Mutations in a minibinder against an archaeal Mut7-C RNase domain-containing protein

The target, a Mut7-C RNase domain-containing protein: MLGKLARWLRILGYSTIYDPKLNDDGLIEKGKEGWILLTSDEELSGRAFRDGVKVIKIEHGDITSQLIQVFKTLNLTPKPEEARCSLCNGLLVEIDIDEAEKKGYNIPPTVQTVWKCVECGHLYWKGSHWDNINRVVREINSRLVRSDS

The starting binder, 69 residues long: GGSLILIRRRNLRPLTKEEEKFIREIAKRKLSYSEVKREVEAFFRREGLPKDPDIMEQIIRRIYALQRQ

Predicted structure:
């Protein structure tokens, strides 16, 4: 199941559709529109290749290894400053903390910046998980640079 | 089969001088998201630019960043 990979790709700045209800024909049509298919399914991967759709067969493994596979294959880098909503892929925009508090959210007093997804309304700020995201980004960048040498 | 993800490769051309000027002008108005989105769509129609969701989102992000300054 690639839902965790999709959420991380969004966190790392990449527009990512994850819809388990799309059938194979719908996925191939998105591929023909210029989306890149990421799948662990051998048969769909083969079909995508034959239809001229760009596809990556995702290897089993931990999330960091899968992210590195994607970034190396596509020559991309993590861009957490351009993060998208991890829930729905929507654009995140900065909002006033006062606006968030007027809507009843309890924003920790140490937070200086709040973002809101324009599609689903979910709020984001740099909380206790920020160090983990930074750690993953540093690991990915280190391993991407090594392969360049 | 397994689950599938669709990712779009970012293909961001540099913004034009007209786009940079538009960004600065709109940011001064401190508009809401829906207003910014309408202005960006109108700009692309007015300039005859092909719709490119990645470029349009970059422009929106730039407008919001400047509105916060």
């Amino acid at each position: 199941m690639l839902g965790k990979l999709a959420r991380w790709l969004r966190i790392l700045g990449y527009s990512t559709i994850y819809d388990p209800k799309l059938n194979d024909d719908g996925l191939i049509e998105k591929g023909k529109e210029g989306w890149i298919l990421l799948t662990s399914d051998e048969e769909l991967s083969g079909r995508a290749f034959r239809d001229g759709v760009k596809v990556i067969k995702i290897e089993h493994g931990d999330i960091t290894s899968q992210l590195i596979q994607v970034f190396k294959t596509l020559n991309l880098t993590p861009k957490p400053e351009e993060a998208r909503c991890s829930l729905c892929n929507g654009l995140l925009v900065e909002i006033d903390i006062d606006e968030a508090e007027k809507k009843g959210y309890n924003i920790p007093p140490t937070v200086q910046t709040v973002w809101k997804c324009v599609e689903c309304g979910h709020l984001y700020w740099k909380g206790s998980h920020w160090d983990n995201i930074n750690r993953v980004v540093r690991e990915i960048n280190s391993r991407l640079v090594r392969s360049d040498s | 089969g397994g689950s599938l993800i669709l990712i779009r490769r970012r293909n961001l051309r540099p913004l034009t001088k007209e786009e940079e000027k538009f960004i600065r002008e709109i940011a001064k108005r401190k508009l809401s998201y829906s207003e910014v989105k309408r202005e960006v769509e109108a700009f692309f129609r007015r300039e005859g630019l092909p719709k490119d969701p990645d470029i349009m989102e970059q422009i929106i992000r730039r407008i919001y960043a400047l509105q916060r300054q």

All structures here, and the direction of each change in binding, come from computation and have not been checked by experiment.

The site has two main parts. In one, the binder's strand, Leu4 to Arg8, makes backbone hydrogen bonds to target Ser15, Ile17, Ile36 and Leu38 and rests its side chains on a largely hydrophobic surface. In the other, the binder's third helix lies against target Leu91 and Val93, with salt bridges to Arg84, Glu94 and Asp96. Each candidate is built on the running best, initially the starting binder, and its mutations carry forward only if it improves on that design.

Grafting L6D, I7L and Y33N onto the running best is predicted to loosen its grip on the target. Binder Leu6 ordinarily nestles among target Ile17, Leu27, Trp35 and Leu37, while Ile7 meets target Leu38 and Tyr33 meets target Val118. The candidate cannot be placed reliably, so a cost for putting aspartate in greasy surroundings is only an inference.

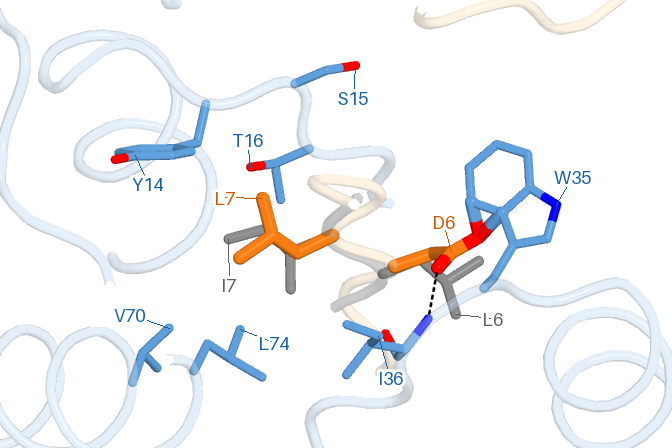
L6D and I7L near target Tyr14, Trp35 and Ile36, with old side chains gray, new ones orange and target residues blue. Dashes in these pictures mark polar contacts in a single prediction; a bond that most other predictions lack is treated as absent in the text.

Note on R10A, E57F and R61I: predicted binding goes down. Binder Arg10 and Glu57 can no longer form their salt bridges to target Glu82 and Arg84. That may outweigh removing the positive charge of binder Arg61 from beside Arg84, though the new geometry is uncertain.

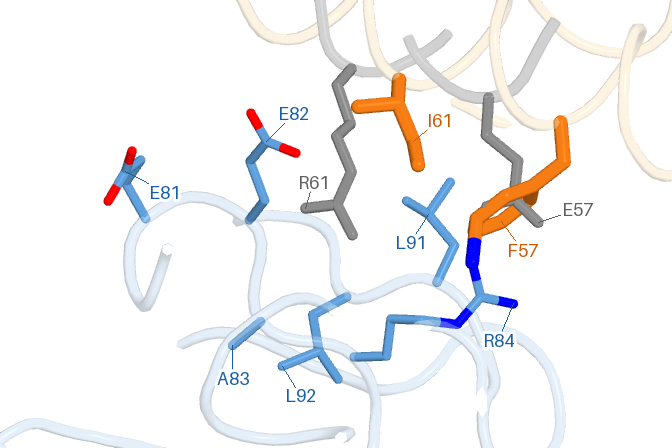
R61I and E57F with target Glu82, Arg84 and Leu91.

The candidate with R8Y and R61H is modelled as probably looser than the running best. Binder Arg8 lies against target Trp35 and pairs its backbone with target Ser15. Arginine may suit that aromatic face, but without a dependable structure neither mutation can be blamed.

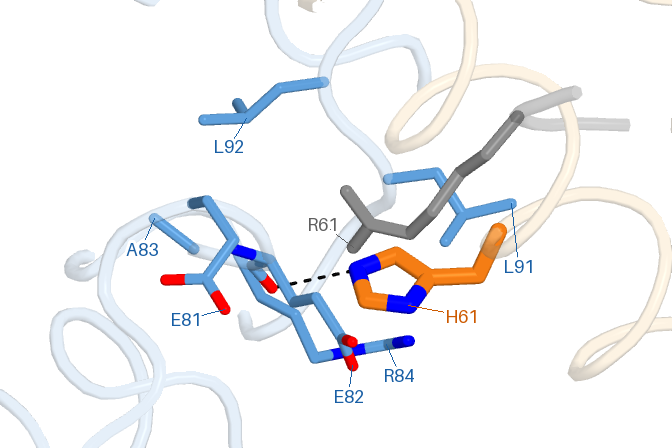
R61H with target Glu82, Arg84 and Leu91.

Placing R10F and Y33E in the binder is expected to lower affinity for the target. Phenylalanine cannot keep the salt bridge to target Glu82, and glutamate is presumably a poorer partner than tyrosine for target Val118. The new contacts are unresolved.

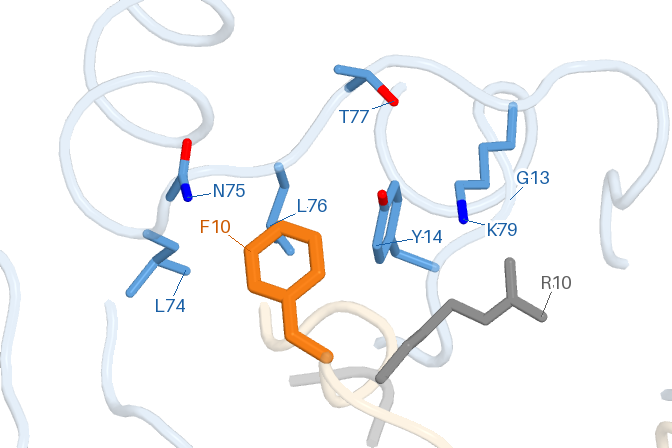
R10F, laid onto the earlier design's pose, with target Tyr14, Leu76 and Lys79.

By the model's reckoning, the I5S, E57D and R61Y variant is a weaker binder than the running best. Binder Ile5 occupies a pocket of target Leu2, Leu5, Ala6, Thr16 and Leu38. Serine may be too small to fill it, although the binding mode is unclear and both helix mutations alter the surroundings of target Arg84.

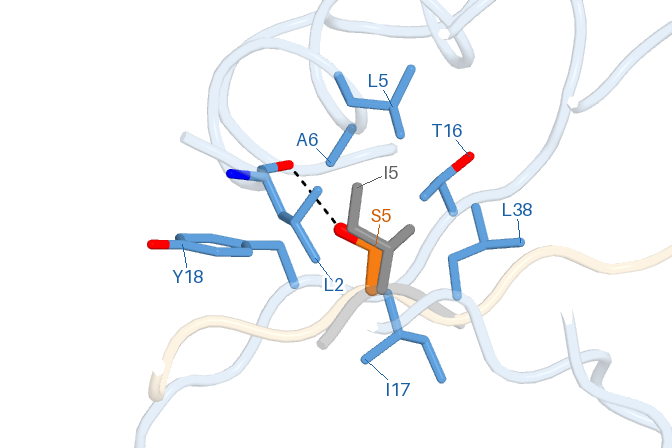
I5S with target Leu2, Leu5, Ala6 and Leu38.

Grafting R10V and Y64F onto the running best leaves its predicted grip about the same. Binder Phe64 still rests on target Val93, suggesting that the tyrosine hydroxyl is dispensable. Binder Val10 makes no lasting contact, so the lost bridge to target Glu82 may matter little, which weakens it as an explanation for the earlier losses.

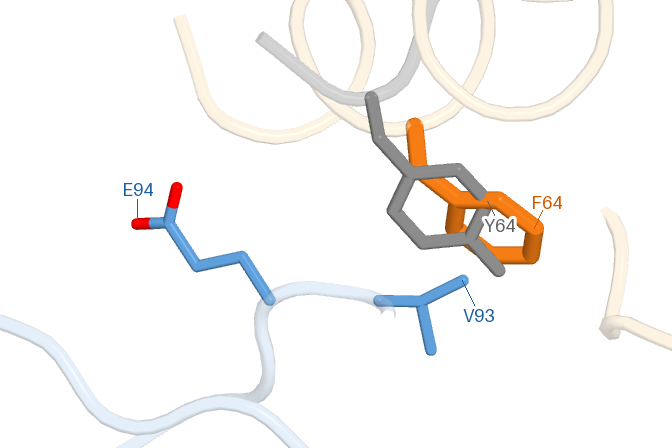
Y64F with target Val93 and Glu94.

Note on I60Y and R61Y: computed binding goes down. Binder Ile60 sits against target Leu91, with Arg61 next to it near target Arg84. Adjacent aromatic rings may crowd this patch, but no trustworthy placement emerges to confirm it.

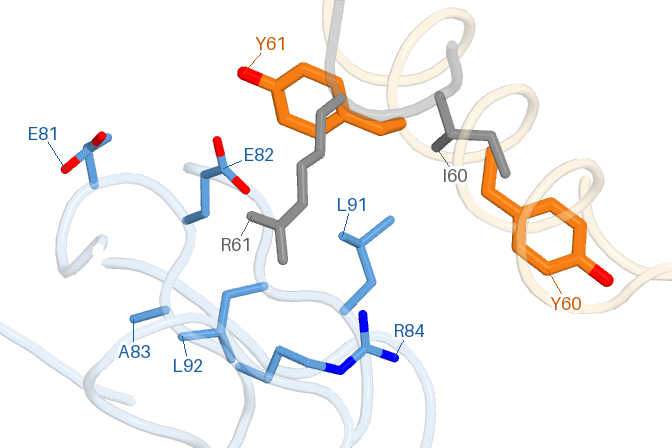
R61Y and I60Y with target Arg84, Leu91 and Leu92.

With S3G and E57M, the modelled complex is probably looser than the running best. Binder Ser3 only grazes the target around Met1 and Tyr18, whereas Glu57 pairs with target Arg84. Losing that charge pair and making the loop more flexible are both plausible costs, though the candidate's position is uncertain.

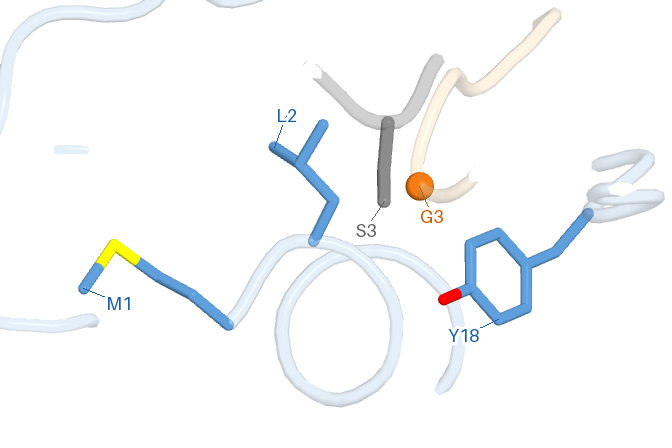
S3G with target Met1, Leu2 and Tyr18.

S3A and L6M in the binder are expected to leave affinity roughly intact. Alanine stays small, and methionine could supply the hydrophobic bulk that binder Leu6 offers target Ile17, Leu27 and Trp35. No firm structure supports this reading, and the starting binder remains the running best.

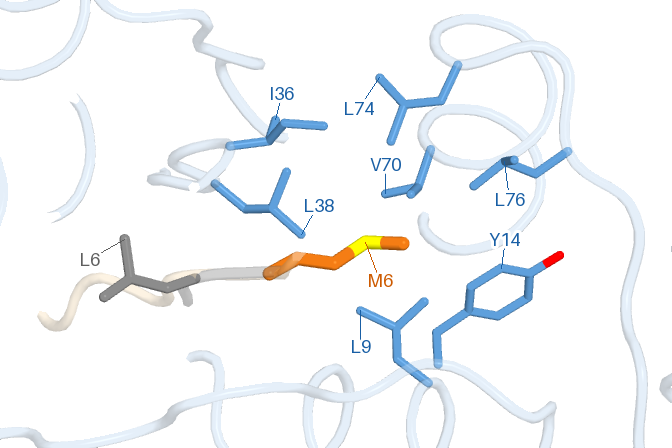
L6M with target Leu9, Tyr14, Ile36 and Leu38.

By the model's reckoning, the I5T and L6V variant is about as good a binder as the running best. Both new residues are beta-branched and favor strands, which may offset their smaller reach toward target Leu38 and Leu37. Where they settle cannot be said with confidence.

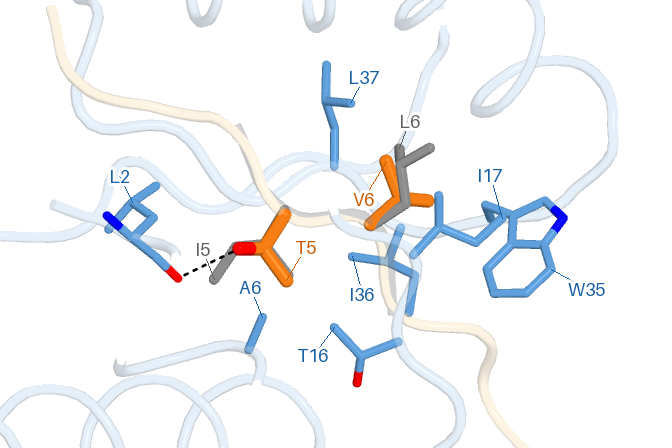
I5T and L6V with target Leu2, Ile17, Trp35 and Leu37.

Grafting G2P and I5L onto the running best greatly improves its predicted grip, and both mutations carry forward. Binder Leu5 keeps the pocket contacts of isoleucine and also reaches target Tyr18, while binder Pro2 brushes target Pro20. Nearby, binder Ser3 now leans on target Tyr18 and Pro20, and binder Leu4 gains a backbone hydrogen bond to target Asp19. A stiffer N-terminus and a better pocket fit could both contribute.

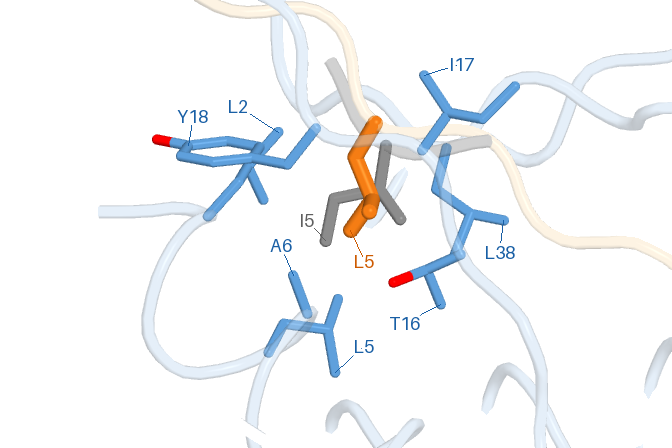
I5L with target Leu2, Leu5, Tyr18 and Leu38.

Note on S3R, I7R and R8I: predicted binding goes down. Binder Ile7 had been lodged against target Leu9, Tyr14, Leu38 and Leu74. Now Arg7 takes over the contacts of binder Arg8 with target Ser15 and Trp35, and Ile8 turns to target Ile36, Leu74 and Leu76, as though the strand slips to avoid burying a charge. Binder Arg3 gains a salt bridge to target Asp24, but in the shifted pose the backbone bond to target Asp19 is lost.

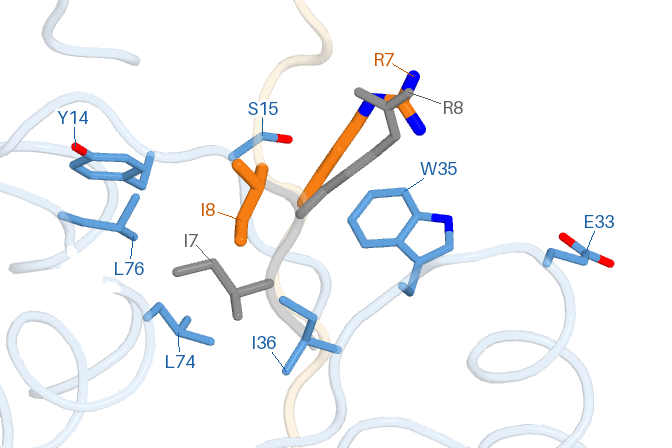
I7R and R8I with target Ser15, Trp35, Ile36 and Leu74.

The candidate with S3N, I7V and Q67R is modelled as probably far tighter, and it becomes the running best. Binder Asn3 trades packing against target Tyr18 and Pro20 for hydrogen bonds to target Thr39 and Asp41. The smaller Val7 keeps target Leu9 and Leu38 as neighbors, along with the backbone bond to Ile36. Binder Arg67 finds no stable partner, though Arg68 gains a hydrogen bond to the backbone of target Gln112. The added polar contacts may explain the gain, but no mutation is isolated.

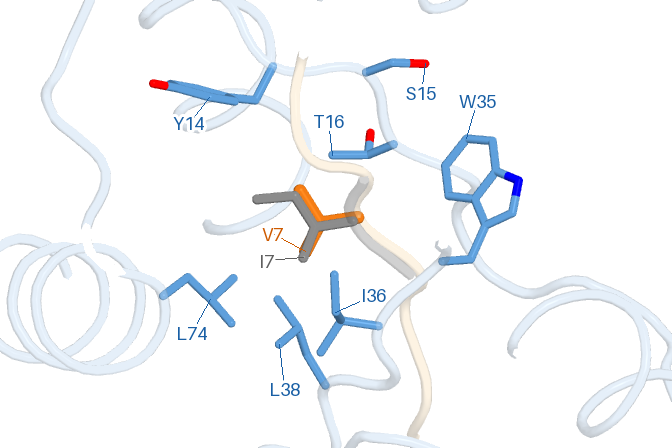
I7V with target Tyr14, Thr16, Ile36 and Leu38.

L4S and R9E in the binder are expected to raise affinity, and both are kept. Binder Leu4 had touched target Pro20, Leu37 and Leu44 and bonded to Asp19; Ser4 instead hydrogen-bonds to target Thr39 and meets Leu27. Binder Glu9 rests on target Leu76, giving up a hydrogen bond to the Leu74 backbone but ending a likely repulsion from target Lys54. Binder Gly1 and Pro2 also gain backbone bonds to the target, so charge relief and a better seated N-terminus may share the credit.

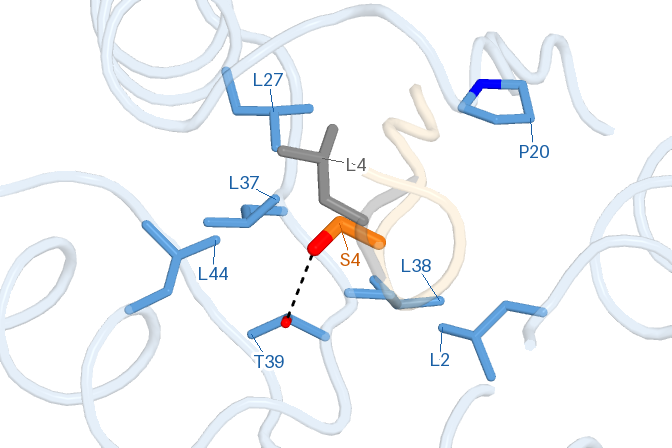
L4S with target Leu27, Leu37, Thr39 and Leu44.

By the model's reckoning, the S34P and E57D variant binds about as well as the running best. Binder Asp57 preserves the salt bridge to target Arg84 and the contact with Leu91, suggesting that either acid serves. Binder position 34 stays clear of the target, and neither mutation is adopted.

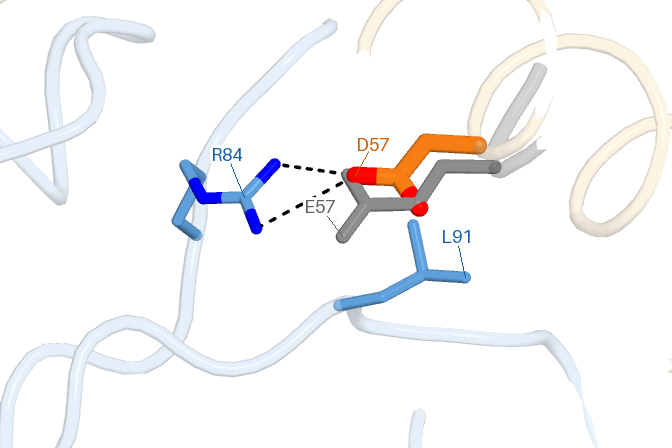
E57D with target Arg84 and Leu91.

Grafting E20R and I55M onto the running best leaves its computed grip essentially unchanged. These positions, in the binder's first and third helices, make no sustained target contact before or after, which probably explains why even a charge reversal is tolerated.

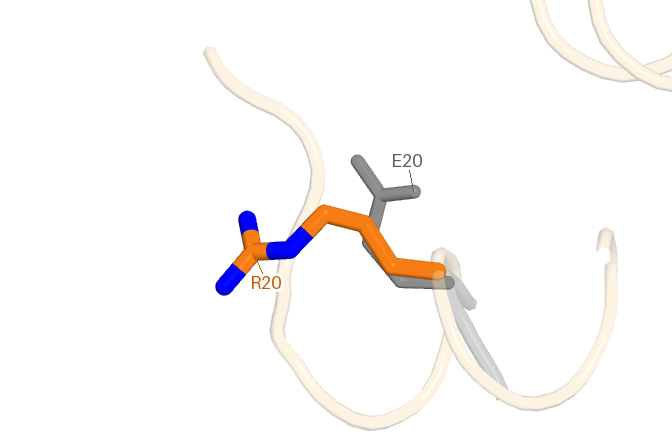
E20R, with no target residue close enough to be drawn.

Note on P2S and I60L: predicted binding goes down. Binder Ser2 retains proline's hydrogen bonds to target Leu2 and Tyr18 and adds contact with Met1, while binder Leu60 still meets target Leu91. The contacts do not explain the drop, though losing proline's rigidity might.

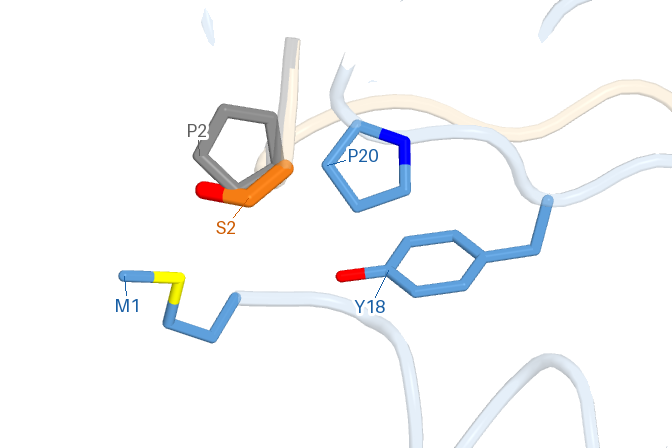
P2S with target Met1, Tyr18 and Pro20.

With P2L and A65N, the modelled complex is probably looser than the running best. Binder Leu2 makes the same contacts that serine does there, and position 65 only skims target Glu94 either way. Since both a small polar and a large nonpolar replacement accompany losses, proline's backbone constraint is a reasonable suspect, although neither is tested alone.

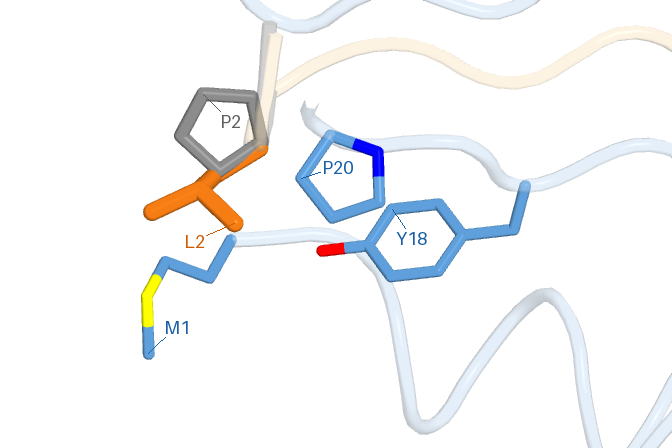
P2L with target Met1, Tyr18 and Pro20.

E57Q and R61E in the binder are expected to lower affinity sharply. Binder Gln57 reduces the salt bridge with target Arg84 to a hydrogen bond, and Glu61 forms no replacement bridge. Binder Ile60 also loses target Leu91, and Arg68 loses target Ile95. The charge pair may help seat the whole helix, but the two mutations cannot be separated.

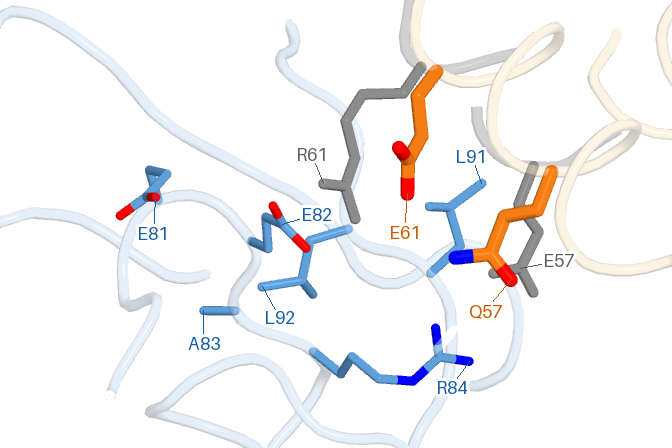
R61E and E57Q with target Glu82, Arg84 and Leu91.

The best design overall carries G2P, S3N, L4S, I5L, I7V, R9E and Q67R. It is predicted to bind far better than the start, with a confidently modelled interface.

Its sequence is: GPNSLLVRERNLRPLTKEEEKFIREIAKRKLSYSEVKREVEAFFRREGLPKDPDIMEQIIRRIYALRRQ

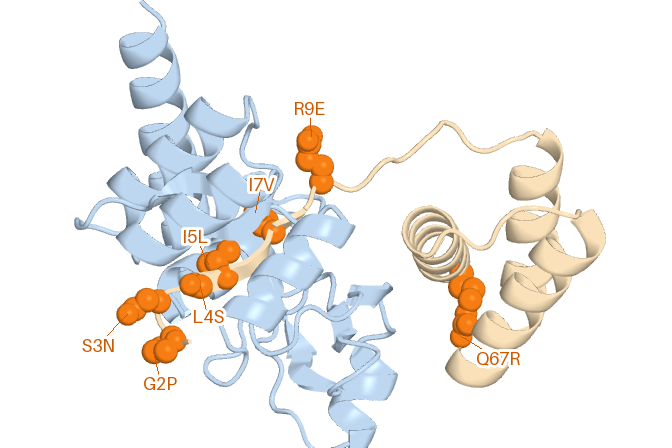
The final complex, with the target pale blue, the binder pale orange and the side chains that differ from the start as orange spheres.

The predictions favor a binder strand that pairs its backbone with the target and presents medium-sized hydrophobic side chains: Leu5 toward target Leu2, Ala6 and Leu38, Leu6 toward target Ile17 and Trp35, and Val7 toward target Leu9, followed by Arg8 against target Trp35. Candidates with a charge at binder position 6 or 7 fare worse. Ahead of this core, the favored residues are proline at 2 and small polar side chains at 3 and 4 that bond around target Thr39. After it, glutamate at 9 appears preferable to arginine.

On the third helix, the predictions favor an acid at 57 for target Arg84, isoleucine at 60 for target Leu91 and an aromatic ring at 64 for target Val93. Binder Arg68 bridges to target Glu94 and Asp96 but is never varied, while positions 10, 20, 34 and 55 appear tolerant. Replacing Pro2, neutralizing position 57 and putting tyrosines at 60 and 61 are disfavored. Every candidate combines mutations, so each single-position preference remains an inference.